# Designing a minibinder against elongation factor 1-beta from Haloferacaceae

Target sequence: MAVYQPDQTESEPDRPAAVRASLTVLVTRDVDGDLSDGVRERLAAIDSVDAVESVEICGLRPALNDLRVDVDAELLVDVPPDDAERASASLSDGFGVKTVESVRLR

Starting binder: SKQAIAARDIKKIIYEQLKKKNPEIDKYGDLIEQIFEVIDSKVLTIKVIFKIFDYFLDLLENYEITETSLSEFIEKLKAIN

Predicted structure:
């Protein structure tokens, strides 16, 4: 224990990417509350989303079994903070996310 | 507001689909305005939005667009809690 060897590969925990995203999400019949509540709940349930900081409802399109909601959202996404492409891919894989039109770092 | 944006989009969808099904829909302008007024009066929860579209889809699929069917649709909308 008298000899210490510094570890130059020590990494910090991944910090979330702060993004502004334009996306279409599905809101199902079983969600209580208004449209904004349904969208926030959907986005917050995505594994990679650490926080939903804001939601703006931009449009509504009905489908047979769900409502397709176009939103602009400010999110904290659990990907490298400079990696908008990985953020977009991670959001696109989210349950109930139909499309991700754009993702921009904040 | 979020309610105003939702109400606007619902009304736009309803008008566009009615016009697609009946190109002469504008002759029912008073009934169209009544539909819009009822939608504007609702608290647009997700459940209410689904009920509006369930009734509207039923109208489009199963009825000719007439004064009678539009009036019945209006009454169904008014009854939504």

All structures and outcomes here come from computational prediction, not from measurement.

## Candidate 1

Q: What does Ile5Trp do to the starting binder?

A: It is expected to reduce affinity. Ile5, in the binder's first helix, rests against target Ile57. Tryptophan may be too bulky there, though the resulting structure is too uncertain to tell. The starting binder remains the parent sequence.

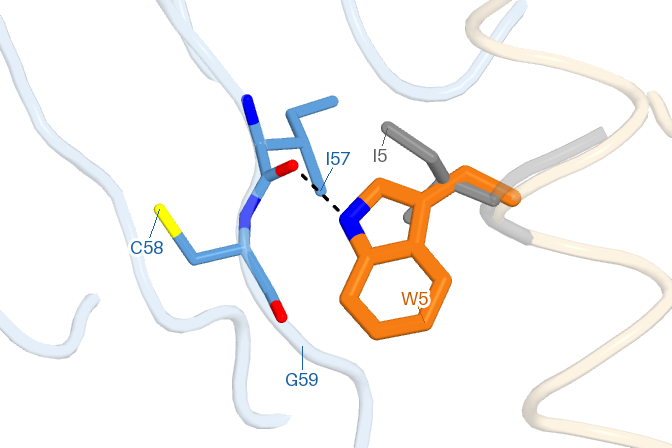
Ile5Trp near target Ile57, Cys58 and Gly59, with the old side chain gray, the new one orange and target residues blue. Here and below, any dashes link polar atoms that lie close in one sampled model; some don't hold up in repeat predictions, and the text doesn't count them.

## Candidate 2

Q: How does Ala6Ile/Ile46Thr fare?

A: Predicted affinity is about the same, so the parent sequence stays. Ile6 packs against target Leu35, which alanine only grazed. Thr46 hydrogen-bonds to target Gly33 but gives up isoleucine's packing against Val27, Val31, Asp34 and Leu35, and binder Ile5 and Asp9 also lose contacts. Gains and losses may cancel.

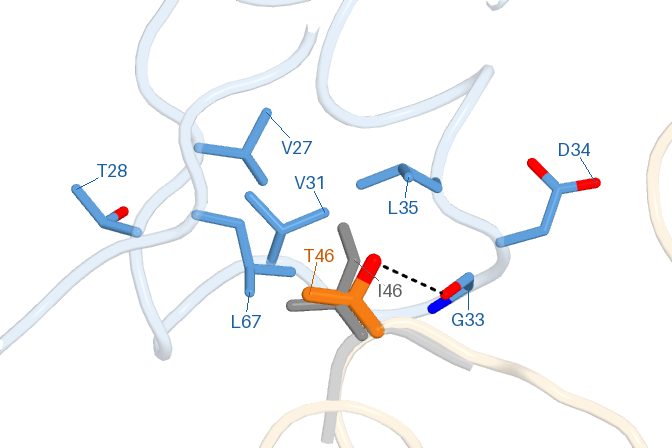
Ile46Thr among target Val27, Val31, Gly33 and Leu35.

## Candidate 3

Q: What is the effect of Lys2Asn?

A: The modelled interaction gets much stronger, and this becomes the parent sequence. Lys2 lay against target Ser36, whereas Asn2 packs against target Ile57 and hydrogen-bonds to its backbone. The short amide probably suits this strand's exposed backbone better than a long, flexible lysine does.

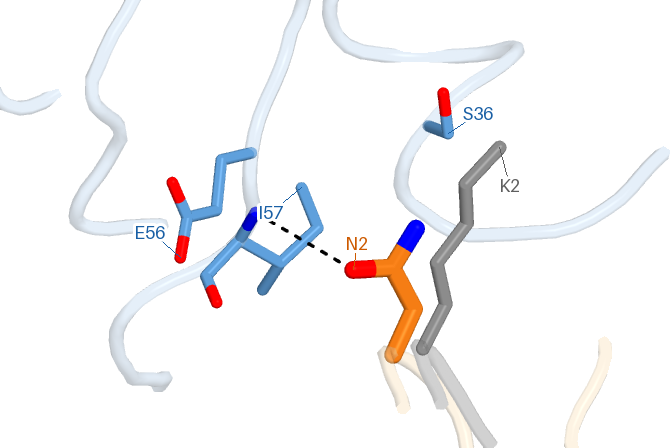
Lys2Asn beside target Ser36, Glu56 and Ile57.

## Candidate 4

Q: What happens with Lys47Tyr/Phe50Gln?

A: The pair underperforms badly in silico and is dropped. In the parent's third helix, Lys47 forms a salt bridge with target Asp32, and Phe50 lies against target Thr28, Arg29, Asp66 and Leu67. The candidate cannot be placed reliably; losing the charge, the ring at position 50 or both could be responsible.

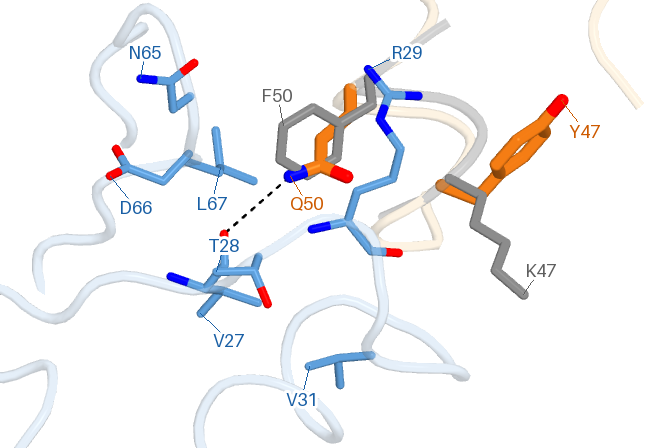
Lys47Tyr/Phe50Gln near target Thr28, Arg29, Asp66 and Leu67.

## Candidate 5

Q: How does Asn2Phe/Asp54Gln compare with the parent sequence?

A: It is expected to reduce affinity sharply and is not kept. Phenylalanine cannot make Asn2's side-chain hydrogen bond to target Ile57, and neutral glutamine cannot reproduce Asp54's salt bridge with target Arg29. Either loss might matter, but no trustworthy arrangement emerges to show the new contacts.

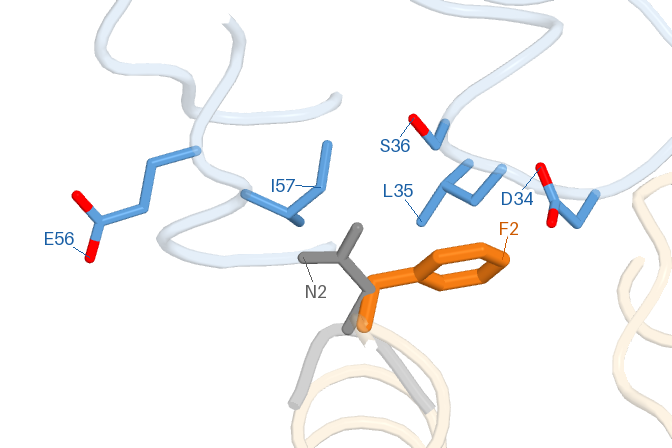
Asn2Phe near target Asp34, Ser36 and Ile57.

## Candidate 6

Q: What follows from Ile5Ser/Phe53Leu?

A: A much weaker modelled interaction results, leaving the parent sequence in place. There, Ile5 covers target Ile57 and Cys58, while Phe53 meets target Pro62 and Leu67. Both replacements are smaller and serine is polar, so they plausibly bury less nonpolar surface, although their positions are uncertain.

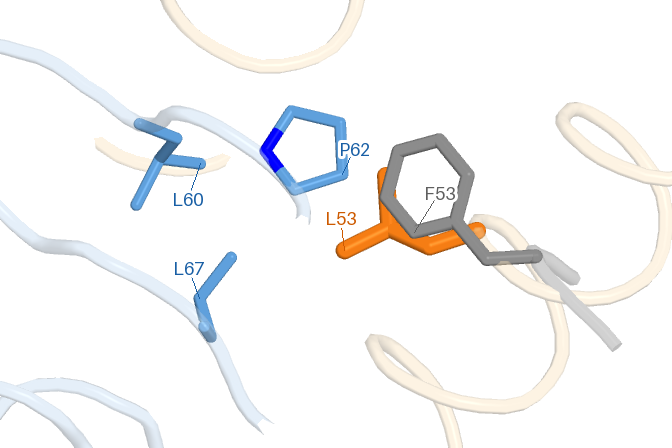
Phe53Leu beside target Leu60, Pro62 and Leu67.

## Candidate 7

Q: What does Asn2Phe do by itself?

A: It underperforms by a wide margin in silico and is discarded. Phe2 touches target Asp34 and Ile57, but the hydrogen bond to the Ile57 backbone is gone. Binder Ile5 also loses target Cys58, and binder Ile49 loses target Leu35. A larger surface apparently cannot replace a well-placed polar group, and this substitution could be enough to explain candidate 5.

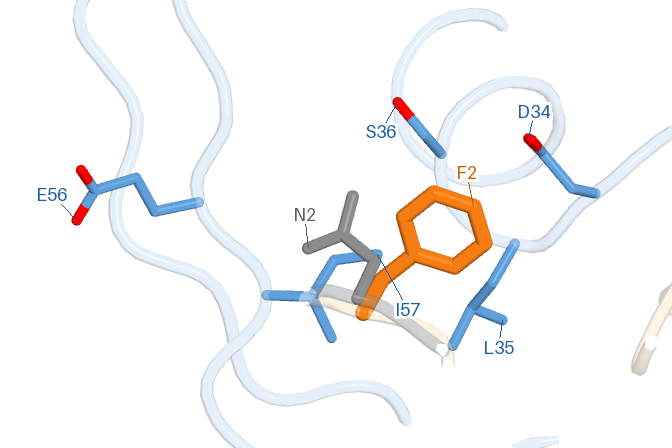
Asn2Phe alongside target Asp34, Leu35, Ser36, Glu56 and Ile57.

## Candidate 8

Q: What comes of reversing a charge with Asp54Arg?

A: The modelled interaction gets weaker, so Asp54 stays. Its salt bridge with target Arg29 disappears, and Arg54 finds no lasting partner. Binder Ile46 picks up contact with Arg29, but that seemingly does not make up for replacing an attractive pair with like charges.

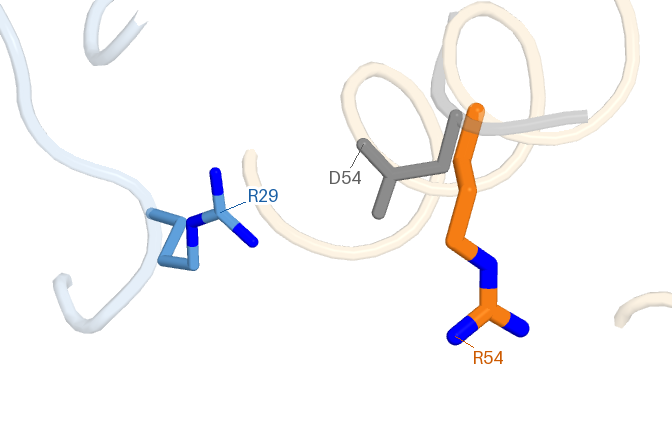
Asp54Arg with target Arg29.

## Candidate 9

Q: And the opposite reversal, Arg8Asp?

A: A large reduction in affinity is expected, and Arg8 is retained. The arginine hydrogen-bonds to the backbone of target Cys58, while aspartate makes no consistent contact. It is much shorter and cannot donate a side-chain hydrogen bond, which probably leaves this part of the strand less securely held.

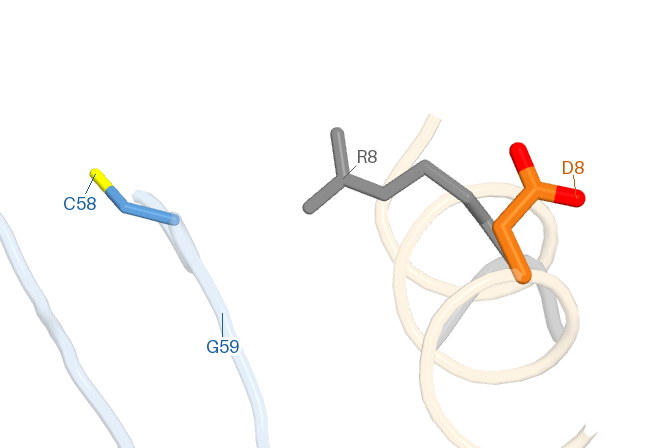
Arg8Asp near target Cys58 and Gly59.

## Candidate 10

Q: How does the binder respond to Thr45Val/Phe50Lys?

A: It underperforms severely in silico, and neither substitution is kept. Thr45, in a binder loop, normally sits against target Gly33. Valine removes its hydroxyl, and lysine puts a positive charge where Phe50 lay against target Arg29 and Leu67. Phe50 is a suspect, as in candidate 4, but it is not changed alone and the predicted complex is unreliable.

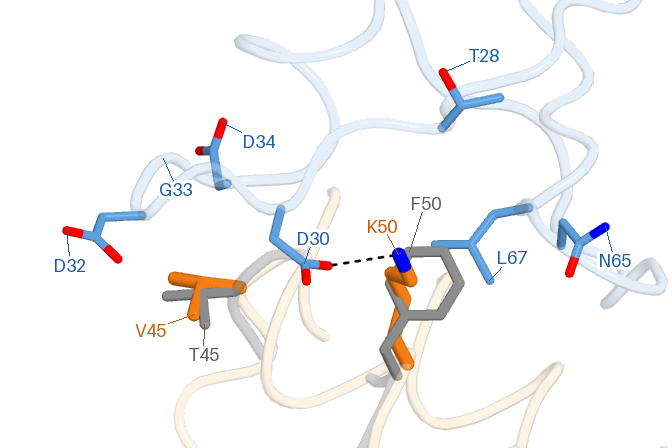
Thr45Val/Phe50Lys near target Thr28, Gly33, Asn65 and Leu67.

## Candidate 11

Q: What does removing one carbon with Ile46Val do?

A: It is expected to enhance affinity and joins the parent sequence. Like isoleucine, Val46 nestles against target Val27, Val31, Asp34 and Leu35, with a main-chain hydrogen bond to Gly33. The unchanged contacts do not explain the gain; the smaller side chain may simply fit more easily.

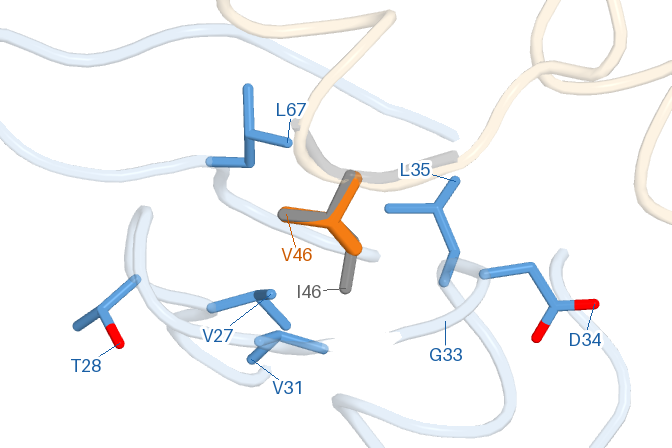
Ile46Val among target Val27, Val31, Gly33, Asp34 and Leu35.

## Candidate 12

Q: What is the result of Lys47Leu/Asp54Ile?

A: The modelled interaction becomes far weaker, and the pair is set aside. The salt bridges to target Asp32 and Arg29 vanish: Leu47 has no stable partner, and Ile54 only brushes Arg29. Binder Phe53 also loses target Leu67. This charged target loop appears to favor complementary charges over nonpolar side chains.

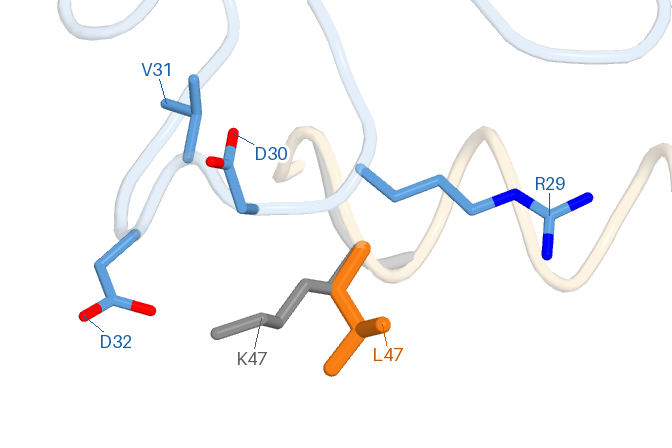
Lys47Leu near target Arg29, Asp30, Val31 and Asp32.

## Candidate 13

Q: How does Asp54Tyr perform?

A: It underperforms the parent sequence in silico and is not adopted. Tyr54 makes no persistent contact, and binder Phe53 slips off target Leu67, although binder Lys47 gains a hydrogen bond to the target Val31 backbone. Every candidate replacing Asp54 falls behind, which suggests that its salt bridge with target Arg29 matters.

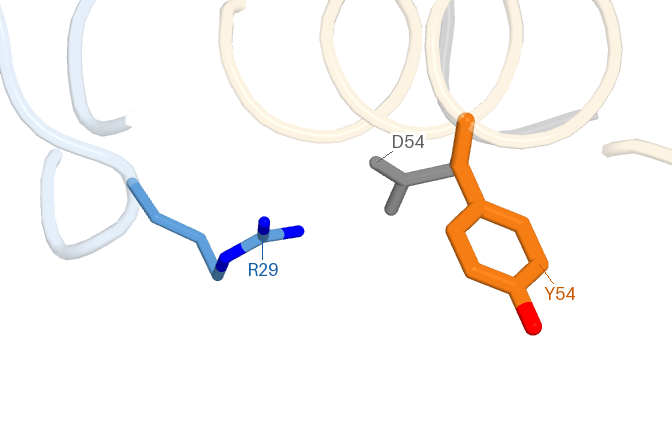
Asp54Tyr with target Arg29.

## Candidate 14

Q: What does Asp9Leu/Ile13Tyr do in the first helix?

A: The pair outperforms in silico and is carried forward. Asp9 hydrogen-bonded to the backbone of target Leu60; Leu9 instead lies along the strand from Ile57 to Leu60. Tyr13 packs against target Arg61 and Pro62, which Ile13 only skimmed.

Binder Leu57 now reaches target Pro62, and binder Lys47 bonds to the target Val31 backbone. Meanwhile, binder Asn2 lets go of target Ile57, and binder Ile5 of target Cys58. Broader coverage of the strand may outweigh those losses, though the substitutions' separate shares are unknown.

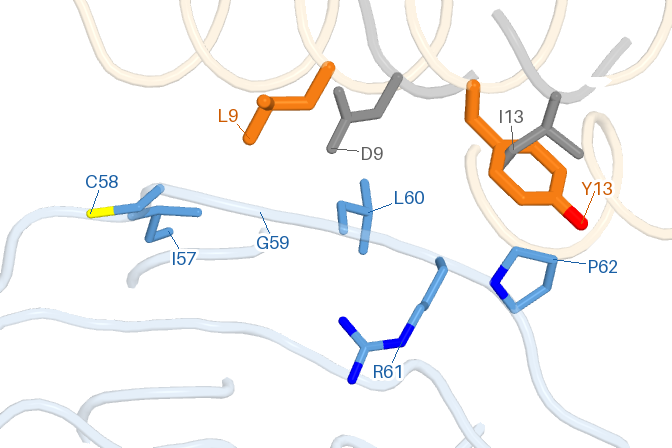
Asp9Leu/Ile13Tyr along target Ile57 through Pro62.

## Candidate 15

Q: Where does Ile49Tyr/Phe50Tyr rank?

A: It is expected to reduce affinity greatly, so the parent sequence stands. Tyr49 contacts target Leu35 and Leu60 in place of Leu67. Tyr50 keeps phenylalanine's packing and adds hydrogen bonds to the backbone of target Val27 and Leu67, while binder Asn2 bonds to target Val55 and Ile57.

However, binder Leu9, Tyr13 and Lys47 lose their contacts with target Cys58, Arg61 and Val31, respectively. The added bulk may shift the binder, but the contacts do not readily explain so large a drop.

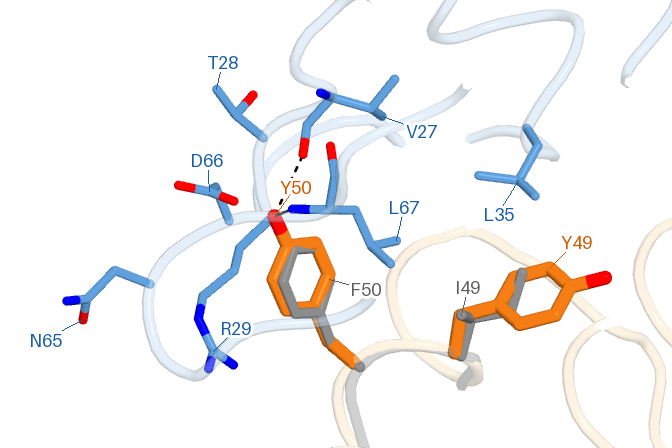
Ile49Tyr/Phe50Tyr near target Val27, Arg29, Leu35 and Leu67.

## Candidate 16

Q: What changes with Tyr13Leu?

A: The modelled interaction weakens, and Tyr13 stays. Leucine still touches target Pro62 but no longer Arg61. Binder Leu57 also loses Pro62, while binder Ile49 gains target Leu35. Tyrosine's broad ring seems to span Arg61 and Pro62 better than either leucine or the original isoleucine.

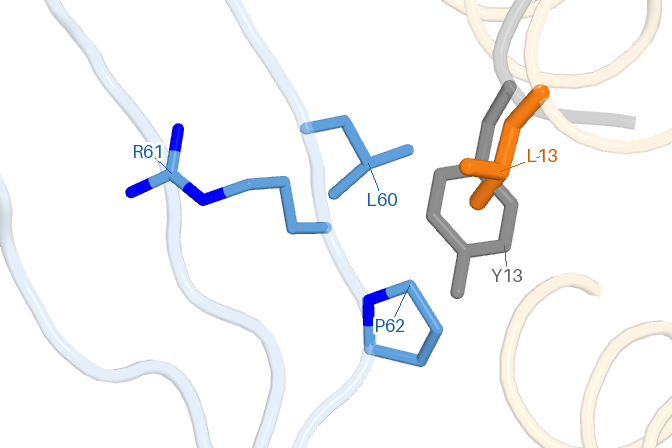
Tyr13Leu beside target Leu60, Arg61 and Pro62.

## Candidate 17

Q: How does Leu44Tyr/Val46Lys turn out?

A: Affinity is expected to fall, and the parent sequence is retained. Leu44 grazed target Asp34 and Leu35, whereas Tyr44 has no settled contact. Lys46 keeps target Val27 and Gly33, touches Asp32 and hydrogen-bonds to the backbone of Thr28 and Val31, but loses valine's packing against Val31 and Leu35.

Binder Thr45 and Lys47 form hydrogen bonds with target Asp32, yet Lys47 loses its salt bridge there and its bond to Val31. The new polar contacts may not repay the lost packing and charge pairing.

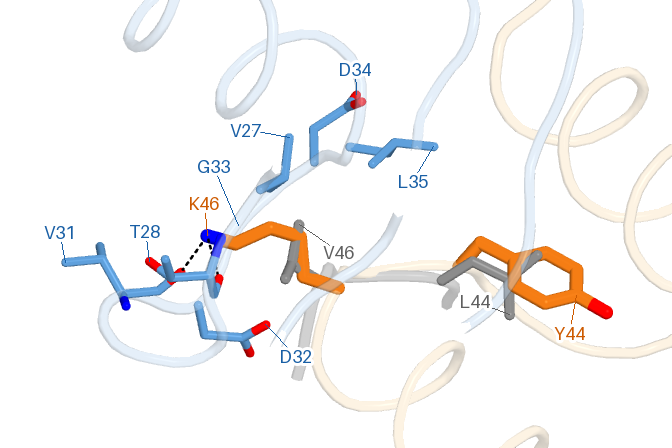
Leu44Tyr/Val46Lys near target Val27, Thr28, Val31, Asp32 and Leu35.

## The resulting design and what the target favors

Candidate 14 is the best overall. It carries Lys2Asn/Asp9Leu/Ile13Tyr/Ile46Val, far outperforms the starting binder in silico and has a confidently predicted interface.

Final binder: SNQAIAARLIKKYIYEQLKKKNPEIDKYGDLIEQIFEVIDSKVLTVKVIFKIFDYFLDLLENYEITETSLSEFIEKLKAIN

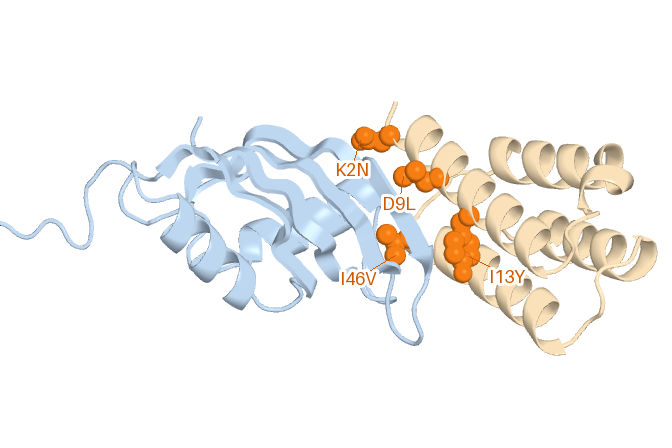
The whole final complex, with the target pale blue, the binder pale orange and side chains that differ from the start as orange spheres.

In the binder's first helix, the predictions favor nonpolar Leu9 together with aromatic Tyr13, covering target Ile57 through Pro62. They also favor Asn2, Ile5 and Arg8 over the alternatives tried, although these are not among the final design's main contacts.

In the third helix, they favor a compact nonpolar side chain at position 46, where valine meets target Val27, Val31 and Leu35. Binder Ile49, Phe50, Phe53 and Leu57 extend that hydrophobic face across target Leu67, Leu60 and Pro62. Beside it, a positive charge at 47 and a negative charge at 54 pair with target Asp32 and Arg29.

The predictions argue against large aromatics at binder positions 2 and 5, aspartate at 8, leucine at 13 and breaking the salt bridges. Replacing Phe50, enlarging Ile49 and putting lysine at 46 also look unfavorable, though each is seen only alongside another substitution.